Student: What surface of the target does this antibody Fv cover?

Tutor: It covers a patch of helices and loops, mostly near the N-terminus, on a helix-turn-helix type 11 domain-containing protein from Burkholderiales. Every structure and binding effect we discuss is predicted, not measured.

Student: Here is the target: MSMPAHDRLLAILSRNHIGLANAISGDALAKQMGCGARTIRALVLKLRENAVAVCGRPETGYYIANTAEEVDATCKLLETHGLHQLAVAARLRKTTLPELLGQLHLNT

And the starting antibody: VH: QVQLVQSGAEVKKPGASVKVSCKGSGYTFTNSNIHWVRQAPGQRLEWIGEIIVRVRIKYYNQKFKGRVTLTVDISASTAYMELSSLRSEDTAVYYCARTLNDPDSDGILDVWGQGTLVTVSS VL: DVVMTQSPLSLPVTPGEPASISCRSSQSLTDGLGNSYLNWYLQKPGQSPQLLIYGASNRASGVPDRFSGSGSGTDFTLKISRVEAEDVGVYYCMQLDVTEATFGQGTKVEIK

How do we tell their residues apart?

Tutor: H: marks the antibody's heavy chain and L: its light chain, while target residues have no prefix. Numbering is sequential along each chain.

Student: What happens with L: aspartate 97 to phenylalanine?

Tutor: L:Asp97, in CDR-L3, has no stable contact with the target. Predicted affinity rises sharply, and this variant becomes the incumbent, the best design so far and the base for further mutations. L:Phe97 lies against Arg8 and hydrogen-bonds to it through its own backbone. Aromatic rings suit arginine's flat guanidinium group, which may explain the gain, though hydrogen bonds also shift elsewhere.

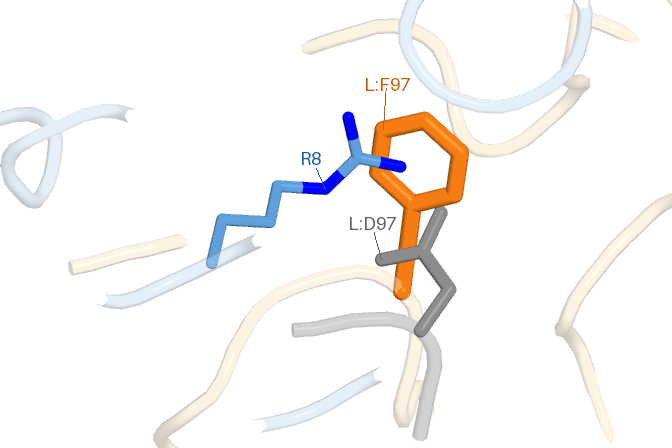
L: aspartate 97 to phenylalanine beside Arg8, with the old side chain gray, the new one orange and target residues blue. Dashes in these pictures mark polar contacts in a single prediction; the text follows the consensus of the predictions, so the two can differ.

Student: What about H: asparagine 101 to tyrosine with L: threonine 99 to aspartate?

Tutor: H:Asn101, in CDR-H3, hydrogen-bonds to the backbone of Ser14 and Arg15 and touches Arg15 and Ile18. L:Thr99, in CDR-L3, touches Met3 and Ala11, and its backbone bonds to Arg15. The predicted loss is large. No reliable binding arrangement emerges, so ring crowding and a misplaced charge are only possible explanations.

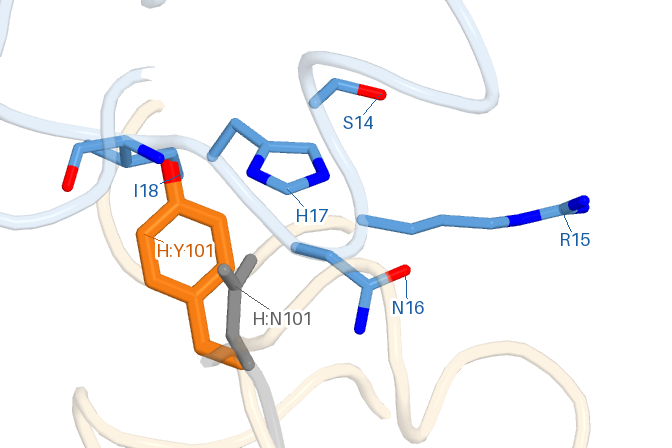
H: asparagine 101 to tyrosine, overlaid on the incumbent's pose near Ser14, Arg15 and Ile18.

Student: And H: isoleucine 52 to glutamine?

Tutor: H:Ile52, in CDR-H2, rests against Ser14 and Arg15. Predicted affinity falls steeply. The antibody cannot be placed with confidence, but a flexible, polar side chain may be a poor substitute for compact hydrophobic packing.

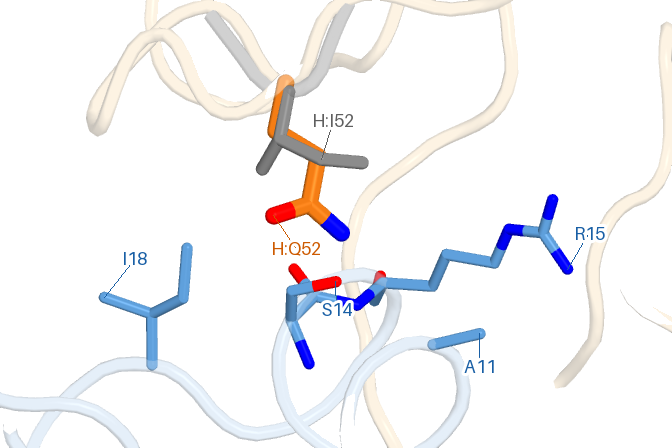
H: isoleucine 52 to glutamine, overlaid on the incumbent's pose near Ser14 and Arg15.

Student: How about H: isoleucine 57 to valine with H: serine 105 to lysine?

Tutor: H:Ile57, in CDR-H2, grazes Leu10 and Ser14, while the backbone of H:Ser105, in CDR-H3, hydrogen-bonds to Asn16. The pair brings a large predicted loss. With the binding geometry uncertain, contacts cannot explain it, and neither mutation can be singled out.

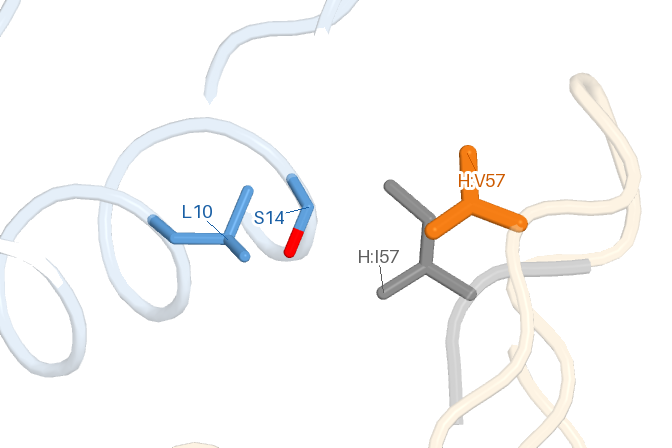
H: isoleucine 57 to valine beside Leu10 and Ser14.

Student: What does L: glycine 32 to glutamate do?

Tutor: L:Gly32, in CDR-L1, shares a backbone-to-backbone hydrogen bond with Lys31. Predicted affinity is about level, so the incumbent stays. Glutamate keeps that bond and adds packing against Lys31, while other hydrogen bonds come and go. The backbone may matter more here than the side chain.

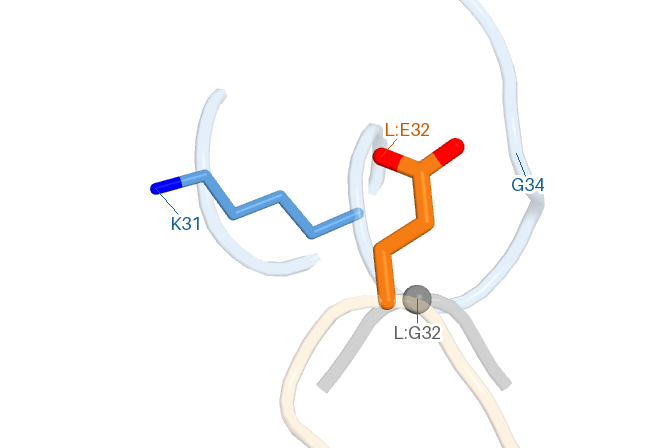
L: glycine 32 to glutamate beside Lys31 and Gly34.

Student: And H: arginine 54 to threonine with H: asparagine 101 to glutamine?

Tutor: H:Arg54, in CDR-H2, leans on Ile18, and H:Asn101 holds the backbone of Ser14 and Arg15 while touching Arg15 and Ile18. Predicted affinity falls a long way. Threonine only brushes Ile18 and Asn66, and glutamine keeps the hydrogen bonds but stops packing against Arg15. Looser packing at either position could be responsible.

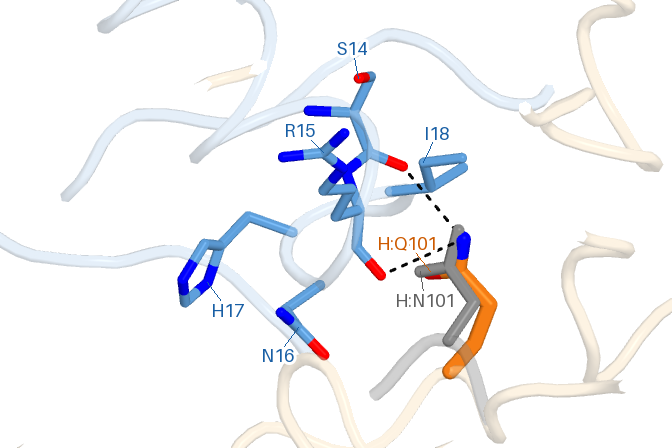
H: asparagine 101 to glutamine beside Ser14, Arg15 and Ile18.

Student: What about H: valine 55 to isoleucine?

Tutor: H:Val55, in CDR-H2, sits against Ile18. There is no clear predicted change, and valine stays. Isoleucine reaches Ser14 as well as Ile18, but that extra contact apparently adds little.

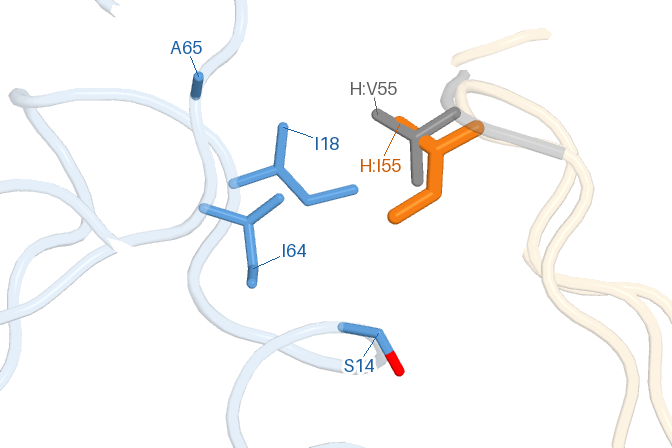
H: valine 55 to isoleucine near Ser14, Ile18 and Ile64.

Student: How does H: isoleucine 52 to tyrosine fare?

Tutor: This again replaces the side chain nestled against Ser14 and Arg15. A large predicted loss follows. There is no dependable pose to inspect, but alongside the glutamine result it suggests that this site needs isoleucine's shape and nonpolar character.

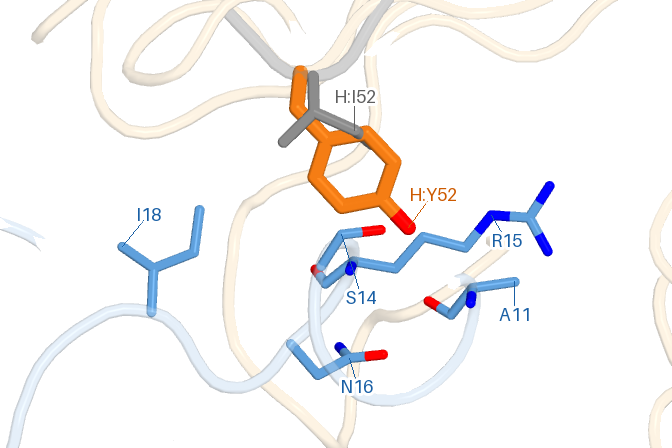
H: isoleucine 52 to tyrosine, overlaid on the incumbent's pose near Ser14 and Arg15.

Student: And H: aspartate 102 to glutamate with H: aspartate 106 to asparagine?

Tutor: Both lie in CDR-H3, where the H:Asp102 backbone bonds to Asn16 and H:Asp106 makes no lasting contact. Predicted affinity rises, and both mutations enter the incumbent. H:Glu102 keeps the bond and H:Asn106 skims Asn16. Elsewhere, H:Tyr59 gains a bond to the Ala11 backbone, L:Leu33 reaches Ala28, and H:Ser105 loses its bond to Asn16. Removing a charge may help the loop settle, but the contacts give no clear explanation.

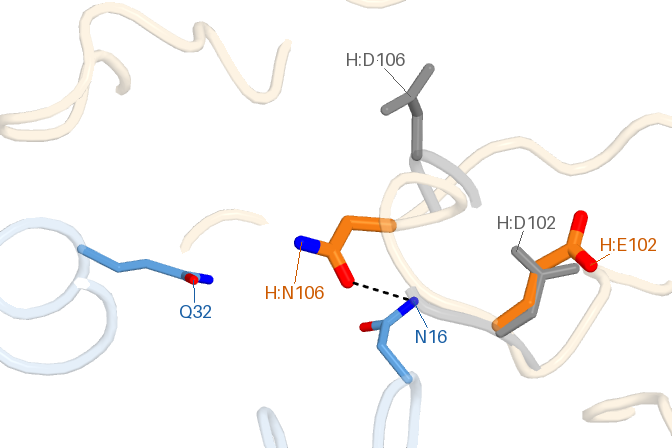
H: aspartate 102 to glutamate and H: aspartate 106 to asparagine, with Asn16 and Gln32.

Student: What about L: leucine 33 to aspartate with L: valine 98 to tyrosine?

Tutor: L:Leu33, in CDR-L1, contacts Ala28 and Lys31, while L:Val98, in CDR-L3, hardly reaches Arg8 and Arg15. The result is a predicted gain, and both are carried forward. L:Asp33 forms a salt bridge with Lys31. L:Tyr98 lies against Arg8 and bonds through its backbone to Arg15, as L:Phe97 shifts its packing from Arg8 to Gln32. Charge pairing, the added ring or both could account for the gain.

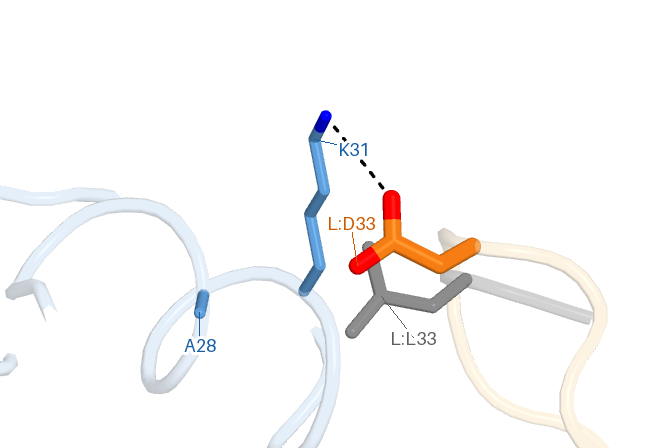
L: leucine 33 to aspartate beside Ala28 and Lys31.

Student: What happens with H: glutamate 102 to asparagine?

Tutor: H:Glu102 bonds to Asn16 through its backbone. Predicted affinity holds roughly steady, so glutamate remains. Asparagine only grazes Arg15 and Asn16, but neighbouring H:Asn101 gains a bond to the Asn16 backbone, which may compensate.

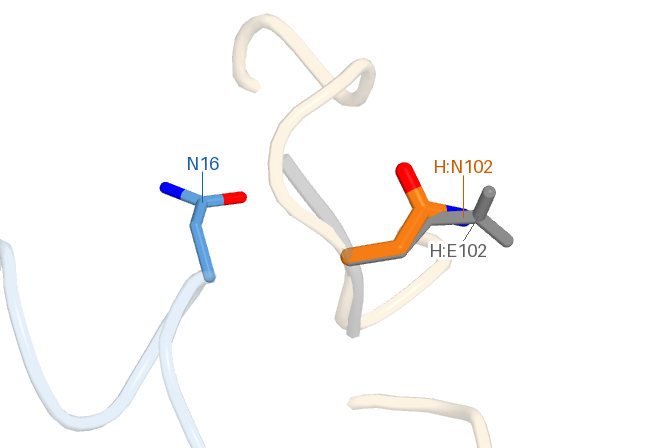
H: glutamate 102 to asparagine beside Asn16.

Student: And H: asparagine 33 to aspartate?

Tutor: H:Asn33, in CDR-H1, hydrogen-bonds to the Arg15 backbone. Predicted affinity falls sharply. The variant has no trustworthy pose, but chemistry suggests a reason: asparagine can donate a hydrogen bond to a backbone carbonyl, whereas the similarly sized, charged aspartate cannot.

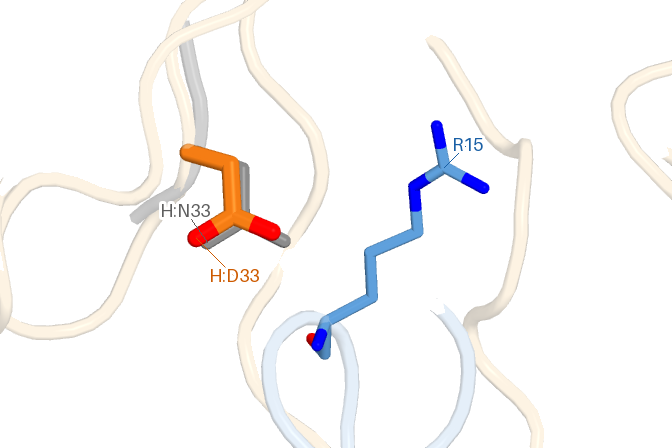
H: asparagine 33 to aspartate, overlaid on the incumbent's pose near Arg15.

Student: How about H: isoleucine 52 to alanine with L: leucine 96 to tryptophan?

Tutor: H:Ile52 and L:Leu96, in CDR-L3, both press against Arg15, and the isoleucine also meets Ser14. This variant suffers a large predicted loss. Alanine makes only faint contact with Ser14 and Ile18, and tryptophan with Arg15 and Asn16, while H:Asn33 switches its bond from the Arg15 backbone to that of Ser14. The fit around Arg15 is probably disturbed, though the two effects cannot be separated.

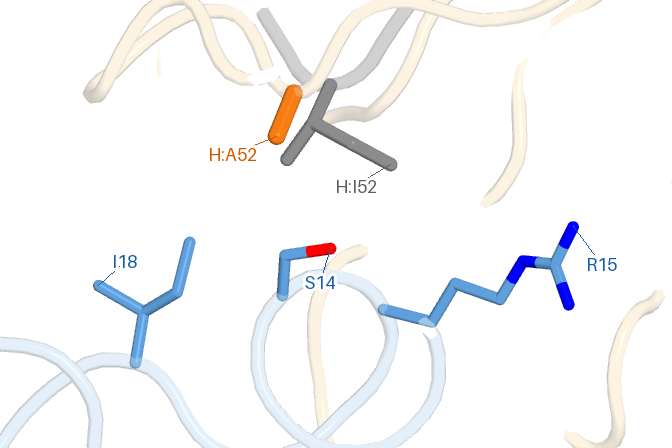
H: isoleucine 52 to alanine beside Ser14, Arg15 and Ile18.

Student: What does L: aspartate 33 to glutamate do?

Tutor: L:Asp33 touches Lys31 and forms a salt bridge with it. Predicted affinity is essentially unchanged, and the incumbent stands. Glutamate keeps the packing without the bridge, suggesting that the bridge itself contributes little.

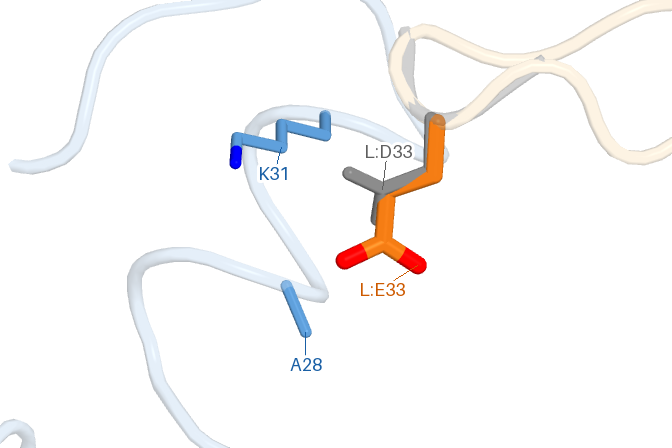
L: aspartate 33 to glutamate beside Ala28 and Lys31.

Student: Which design comes out best overall?

Tutor: The incumbent carrying H:Glu102, H:Asn106, L:Asp33, L:Phe97 and L:Tyr98. Its predicted affinity is far above the start's, and its interface is modelled with moderate confidence. Its sequence is: VH: QVQLVQSGAEVKKPGASVKVSCKGSGYTFTNSNIHWVRQAPGQRLEWIGEIIVRVRIKYYNQKFKGRVTLTVDISASTAYMELSSLRSEDTAVYYCARTLNEPDSNGILDVWGQGTLVTVSS VL: DVVMTQSPLSLPVTPGEPASISCRSSQSLTDGDGNSYLNWYLQKPGQSPQLLIYGASNRASGVPDRFSGSGSGTDFTLKISRVEAEDVGVYYCMQLFYTEATFGQGTKVEIK

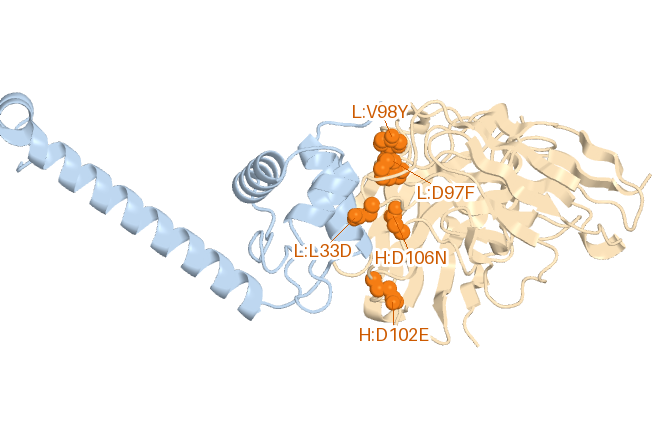
The final complex, with the target pale blue, the antibody pale orange and side chains that differ from the start as orange spheres.

Student: So what does this target want from a binder?

Tutor: The predictions favor a close fit around Ser14 and Arg15. That means aliphatic packing from H:Ile52 and L:Leu96, and short, neutral amides at H:Asn33 and H:Asn101 to bond with the target's backbone. H:Glu50 adds a salt bridge to Arg15 and H:Tyr59 a hydrogen bond to Ser14, though no variant tests either.

Beyond that core, they favor aromatic rings near Arg8 and Gln32, most clearly L:Phe97, since L:Tyr98 arrives only in a pair. L:Asp33 can be either acid beside Lys31, and L:Gly32, H:Val55 and H:Glu102 each tolerate the alternative tried.

They argue against polar or bulky replacements for H:Ile52 and an acid in place of H:Asn33. Paired mutations also suggest caution about enlarging H:Asn101 or L:Leu96, or shortening H:Ile52 or H:Arg54.